# Editing a minibinder against a Sulfitobacter zinc-ribbon protein

The starting design is a 91-residue minibinder that rests its first and third helices against its target, a transposase zinc-ribbon domain-containing protein from Sulfitobacter. Every structure and binding effect described here is a computer prediction, not a measurement.

Target sequence: MNILNPNRQGSISWMMACLALPEDGVRVAYPDELSCTRRLAEVRWPKGVRCIRCESSDISFLKLRKLYHCRNCRTQFSVTSGTIAHRSHLELRMWFIAAEDIITAYARSTAAAWLTGHGLAEKYAISYAAAYRLKKQLLDDLSNPSGLIGPSICVRNVPLPPNAESSETYLNAWLIEQMMTMRRR

Starting binder: DDEINRRDRSSNKALLKLLFRALKRVERQVEDLADDDAIDSDDVGRFQFKARRLLRFASKNDTRDTDTDTLTDILRSVKRLFFAVFFDRDD

Predicted structure:
Amino acid sequence: MNILNPNRQGSISWMMACLALPEDGVRVAYPDELSCTRRLAEVRWPKGVRCIRCESSDISFLKLRKLYHCRNCRTQFSVTSGTIAHRSHLELRMWFIAAEDIITAYARSTAAAWLTGHGLAEKYAISYAAAYRLKKQLLDDLSNPSGLIGPSICVRNVPLPPNAESSETYLNAWLIEQMMTMRRR
Amino acid sequence: DDEINRRDRSSNKALLKLLFRALKRVERQVEDLADDDAIDSDDVGRFQFKARRLLRFASKNDTRDTDTDTLTDILRSVKRLFFAVFFDRDD
């Protein structure tokens, strides 16, 4: 059944992402908002945080509010400012957790059972509108080469088959076997 | 083309090896869950029936003429069964 979206080889891309997830899960790897903010900042600004308005590197971090302050132009911004997650009432950690759940459900071919706006709304105790928007935005981000959430959580190297002149069918089977041996909930 | 046929047969044999290995893992896990009373007897029978049906399909299609689409369909079914048994049975 070929219901996975959005890539050219759907199932393979989802399994690759799933195998790259943290071994003990996103909840353990990113236990709080600060850890999620730091990780997203590493992905977004690999050479250090820069002001989103003036590009200055003279930036302080207001740890309690999880905001960056530009000392040059006084702009305050979050790690999500100017991204698709900006102005969401949902915590960044919820985005990380939901991304893991989406990746896992599509990779396991179980998304049809519960991965709906209503399913997410129930699981996270959020409104249907928020859940629908979260799912849509995450699917867009995960399929985007410039997306930030996928690279933030898909951190493990994925083993490839030896002598990798492999058909797509063999690669599919190889990745399924790797998922079967992975210690993850 | 003879070269294309050789590649397909080699790929099919490798795929069948993975299929049989995956089905054996499913059988072992179902037995372990049953031994631990972690699943009920109706679910044990259901999972065992599905695994044996897929094994029969894989064995029936273990020939040099089996097309890749048939093996791919069997693979998708094994994937679905495995994750139902190992990861999603509590949900």

On the binder's helix 1, A14, L15, L18 and A22 line a helical stretch of the target from T169 to M180, and R21 forms a salt bridge with target E177. Helix 3 meets the same stretch and also reaches a second patch, around target R108, through K79, F83 and F87.

## Trial 1: K79Y

Binder K79, on helix 3, hydrogen-bonds to the target's S11, S109 and A107 backbone, and lies against R108 and I176. What happens with tyrosine there?

The modelled interaction gets weaker, and the binder has no reliable placement. A rigid ring probably cannot reproduce the reach of lysine's flexible, charged side chain. The start remains the running best.

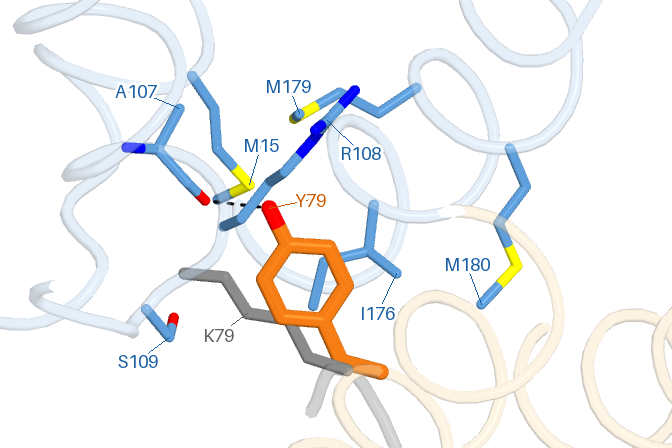
K79Y, with the old side chain gray, the new one orange, and target residues including A107, R108 and I176 blue. Here and below, any dashes link polar atoms that lie close in one sampled model; only those that persist from model to model count as bonds in the text.

## Trial 2: L75T

L75, on binder helix 3, sits against target N172, A173 and I176. How does the smaller threonine fare?

The modelled interaction gets much stronger, making this the running best. T75 only grazes N172 and I176, and the binder shifts. Its S11 now meets target T169 and Y170, and its L18 reaches I176, while its A14, R21 and T68 lose their contacts with Y170, E177 and T169, respectively. Removing bulk may let the helices settle more favorably.

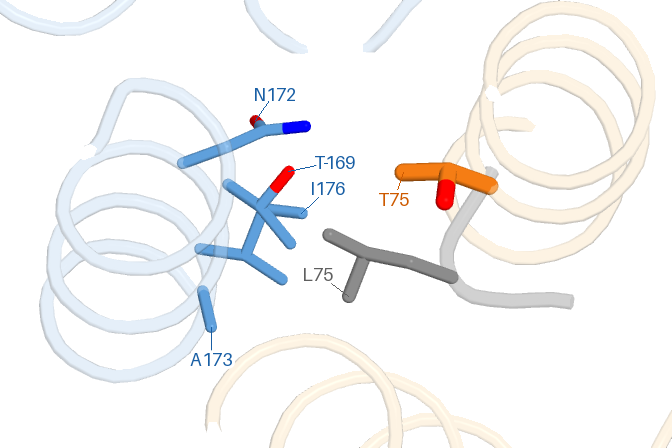
L75T beside target N172, A173 and I176.

## Trial 3: R7E

Binder R7, on helix 1, brushes target S167 and Y170. What does reversing its charge do?

The result is a much weaker modelled interaction with no dependable pose, so the edit is dropped. Arginine's faint contacts do not explain so large a loss.

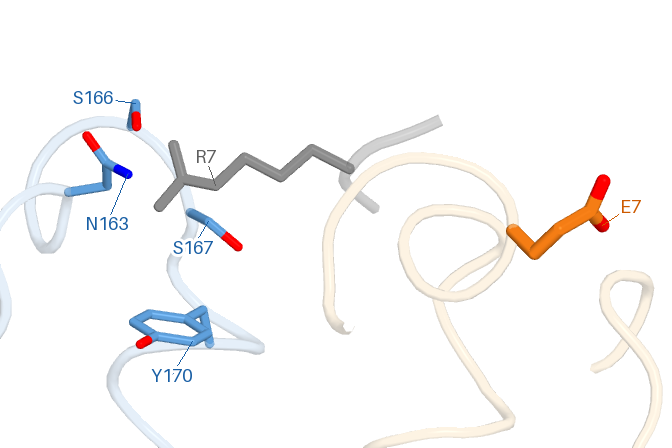
R7E laid onto the earlier design's pose, near target S167 and Y170.

## Trial 4: N12Q

N12, on binder helix 1, only just reaches target T169. Does a longer amide matter?

It does: the modelled interaction weakens, and asparagine stays. Glutamine touches T169 just as lightly, leaving the cause unclear.

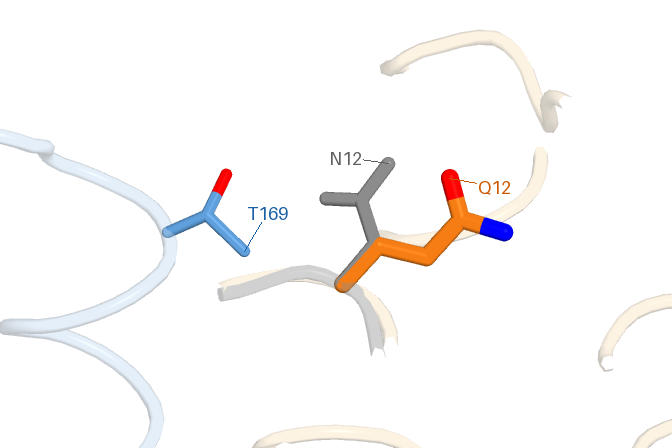
N12Q beside target T169.

## Trial 5: K79Y + F87A

On binder helix 3, K79 hydrogen-bonds to target S11 and the A107 backbone and leans on R108 and I176, while F87 rests on target R108 and R184. What comes of adding one ring and removing another?

The modelled interaction becomes far weaker, with an uncertain pose, and neither edit is kept. Losing both lysine's hydrogen bonds and phenylalanine's broad surface could loosen the R108 patch, though F87A's share is not isolated.

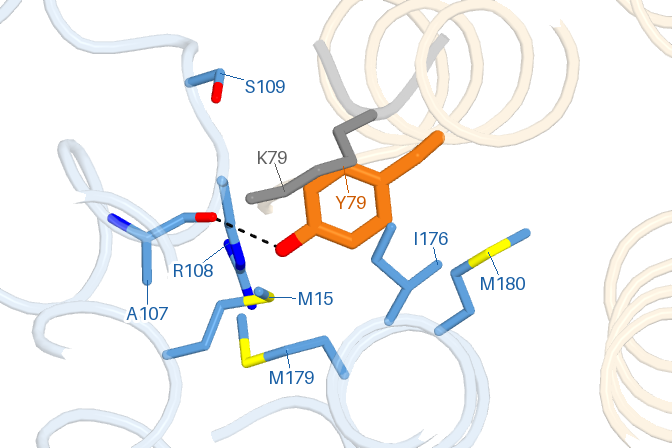
The pair's K79Y edit among target A107, R108 and I176.

## Trial 6: R76E

Binder R76, on helix 3, skims the target's loop residue S109. How does glutamate compare?

It weakens the modelled interaction, so arginine remains. E76 gains a hydrogen bond to S109, binder R21 regains its salt bridge to E177, and binder T75 settles against I176, but binder L18 loses A173. That lost packing may matter more than the gains; extra contacts alone do not guarantee improvement.

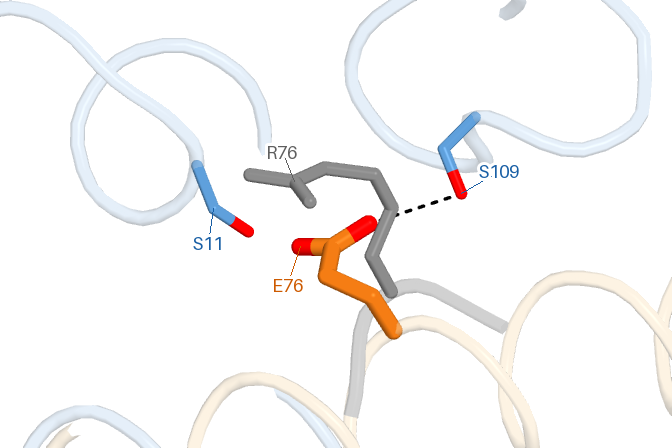
R76E with target S11 and S109.

## Trial 7: R80K

R80, on binder helix 3, lightly touches target R108, S109 and T110. Is lysine, with the same charge, interchangeable with it?

The modelled interaction is weaker with lysine, and R80 stays. K80 makes the same glancing contacts, so they offer no explanation.

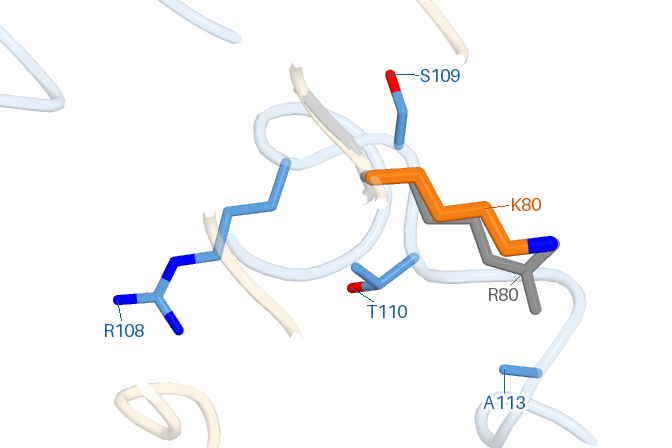
R80K near target R108, S109 and T110.

## Trial 8: L18Y

L18, on binder helix 1, nestles against target A173, I176 and E177. What if it becomes tyrosine?

The modelled interaction gets much weaker, and leucine is retained. No trustworthy pose emerges, but a large ring with a polar tip plausibly fits poorly where the helices meet closely over the small A173.

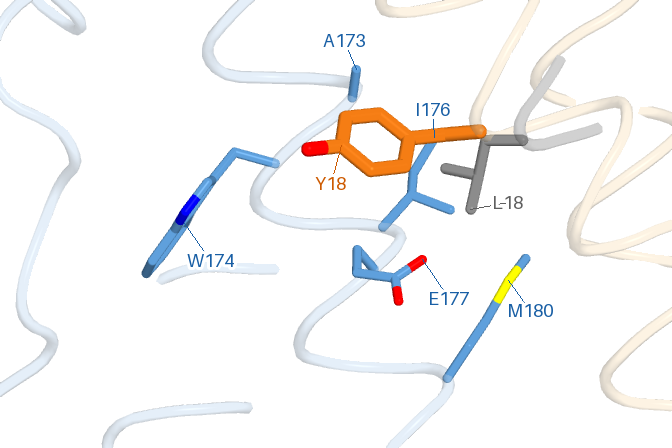
L18Y facing target A173, I176 and E177.

## Trial 9: L15M + L18M

Along binder helix 1, L15 covers target T169 and A173, and L18 covers A173, I176 and E177. How do two methionines fare in their place?

They leave the modelled interaction far weaker and the pose unresolved, so both leucines stay. Methionine is also hydrophobic, which suggests that leucine's compact, branched shape matters at one or both positions.

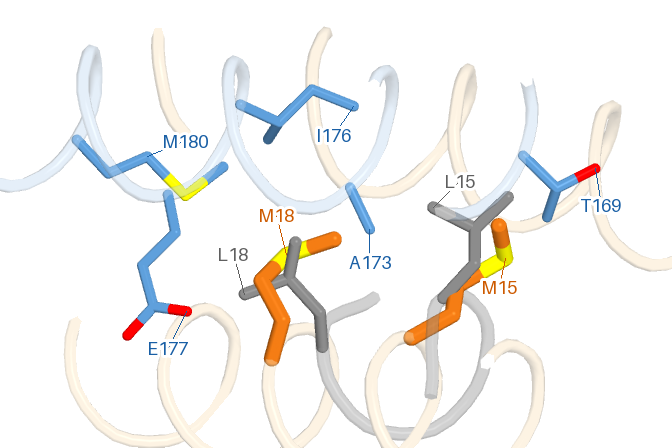
L15M + L18M along target T169, A173, I176 and E177.

## Trial 10: R9K + F82Y

Binder R9, on helix 1, has no consistent target contact, while F82, on helix 3, lies against target M180. What do two conservative swaps do?

The modelled interaction strengthens, and both edits join the running best. K9 still lacks a steady partner, and Y82 keeps a ring on M180. Elsewhere, binder L18 gains M180 and R21 bridges to E177 again, while K79 loses its hydrogen bond to target S11. Better packing around M180 may contribute, but neither edit can be credited alone.

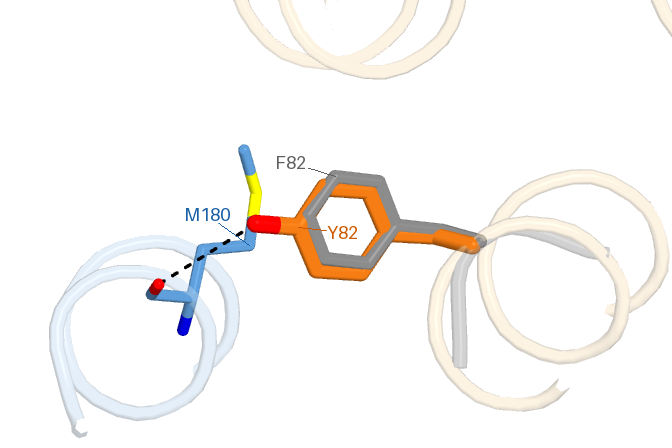
The pair's F82Y edit beside target M180.

## Trial 11: R7E + R25K

On helix 1 of the running best, R7 now has no lasting target contact, and R25 rests on target M180. What follows when they become glutamate and lysine?

The pair gives a stronger modelled interaction and is carried forward. E7 brushes the target loop at E165, S166 and S167, and K25 only grazes M180, which hardly explains the gain. R7E alone is very costly in trial 3, so its effect seems to depend on R25K, the edits from trial 10, or both.

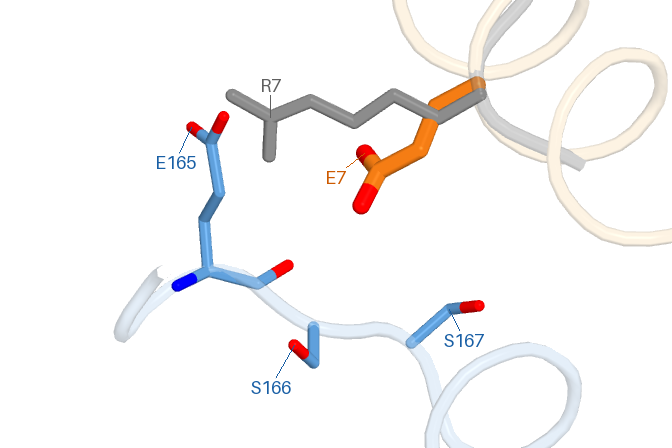
The pair's R7E edit near target E165, S166 and S167.

## Trial 12: A22I + K79Y

A22, on binder helix 1, touches target M180. K79, on helix 3, hydrogen-bonds to the target's A107 backbone and lies along I176. How does the interface respond to more bulk at both?

The modelled interaction weakens sharply, no pose is reliable, and the pair is discarded. Crowding and a lost hydrogen bond are plausible causes, though this trial cannot separate them.

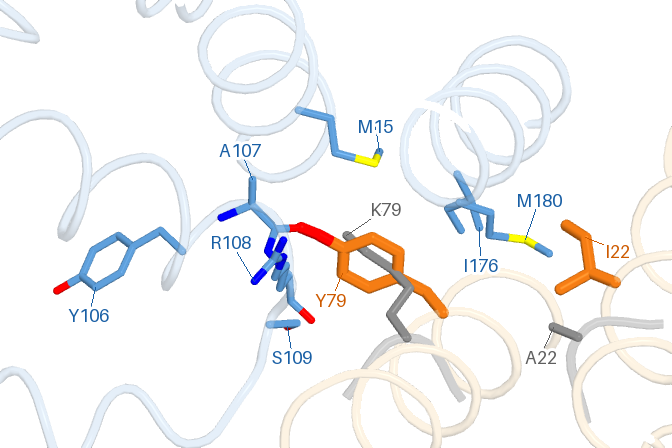
A22I + K79Y with target A107, I176 and M180.

## Trial 13: Q29M + D90L

Neither binder Q29, on helix 1, nor D90, in a loop, contacts the target steadily. Does making them hydrophobic change anything?

Yes, the modelled interaction gets far weaker, and both polar residues stay. The variant cannot be placed with confidence, and the contacts give no reason for the loss.

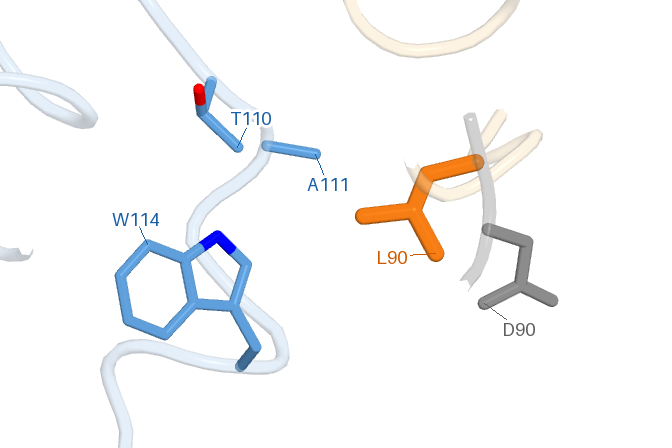
D90L laid onto the earlier design's pose, near target T110, A111 and W114.

## Trial 14: S11I

The binder's S11, on helix 1, hydrogen-bonds to target S167 and tucks against T169 and Y170. What does isoleucine do here?

A much weaker modelled interaction results, so serine is kept. I11 holds only Y170, and the binder shifts. Its K79 gains target R108, but its L18 loses I176 and M180, and its R80 loses a hydrogen bond to the S109 backbone. This spot, where a target loop meets a helix, appears to suit a small side chain with a hydroxyl.

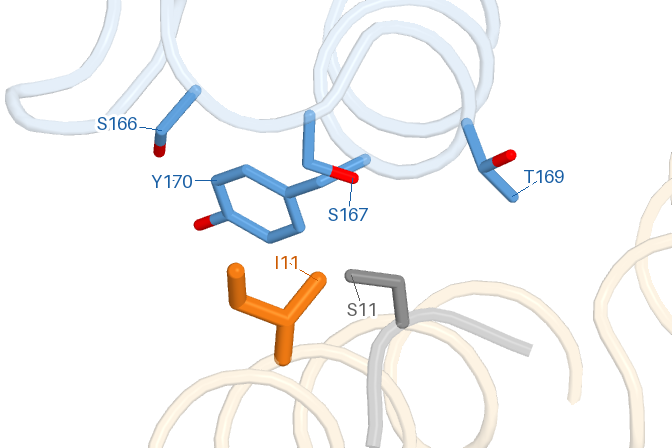
S11I beside target S167, T169 and Y170.

## Trial 15: A22I

Binder A22 sets its methyl group against target M180. What happens when isoleucine replaces it with no accompanying edit?

The modelled interaction is far weaker, and the running best is unchanged. The binder moves, putting I22 on target A173, L15 on Y170, and L18 on Y170 and W174, while its S11 loses S167, T169 and Y170. Isoleucine probably lacks room beside M180 and displaces helix 1 along the target.

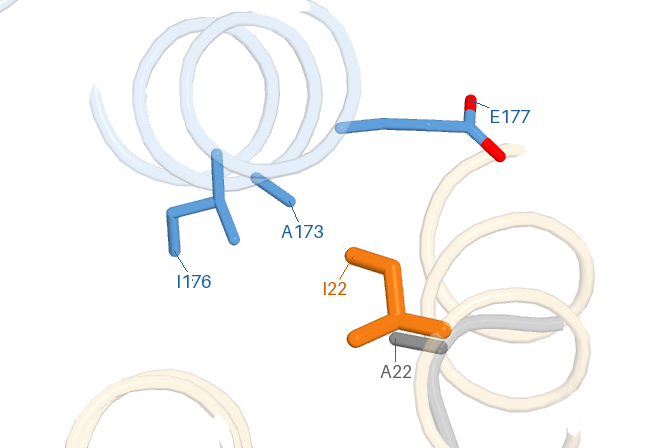
A22I with the old binder laid onto the new pose, near target A173, I176 and E177.

## The final design: R7E + R9K + R25K + L75T + F82Y

The overall best is the design from trial 11. Its modelled interaction is much stronger than the start's, and its interface is predicted with confidence.

Final binder: DDEINREDKSSNKALLKLLFRALKKVERQVEDLADDDAIDSDDVGRFQFKARRLLRFASKNDTRDTDTDTLTDITRSVKRLYFAVFFDRDD

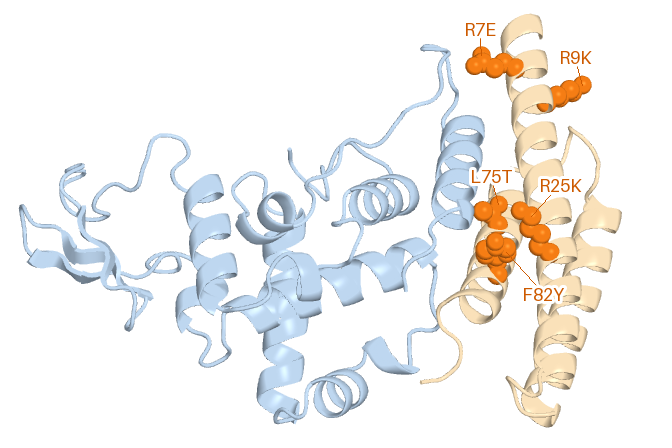
The final complex, with the target pale blue, the binder pale orange, and side chains that differ from the start as orange spheres.

## What this target wants from a binder

The predictions favor a close fit along the target helix from T169 to M180. On binder helix 1, that means a small hydrogen-bonding serine at 11, leucines at 15 and 18 over target A173, and a tiny alanine at 22 beside M180, with R21 supplying a salt bridge to E177. On helix 3, threonine is strongly preferred to leucine at 75, and lysine to tyrosine at 79, where it reaches the target's A107 backbone.

The binder's aromatic Y82, F83 and F87 together cover target M179, M180, R108 and R184, and its R80 hydrogen-bonds to the S109 backbone. Its acidic D88 and D91 pair with target R108 and R185. Several of these positions are never varied, so alternatives remain open.

The predictions disfavor extra bulk at binder positions 11, 18 and 22, methionines replacing both leucines, and hydrophobic residues at 29 and 90 together. They also counsel care at the edges: N12Q, R76E and R80K each weaken the modelled interaction despite replacing only light contacts, and R7E fares differently depending on the edits around it.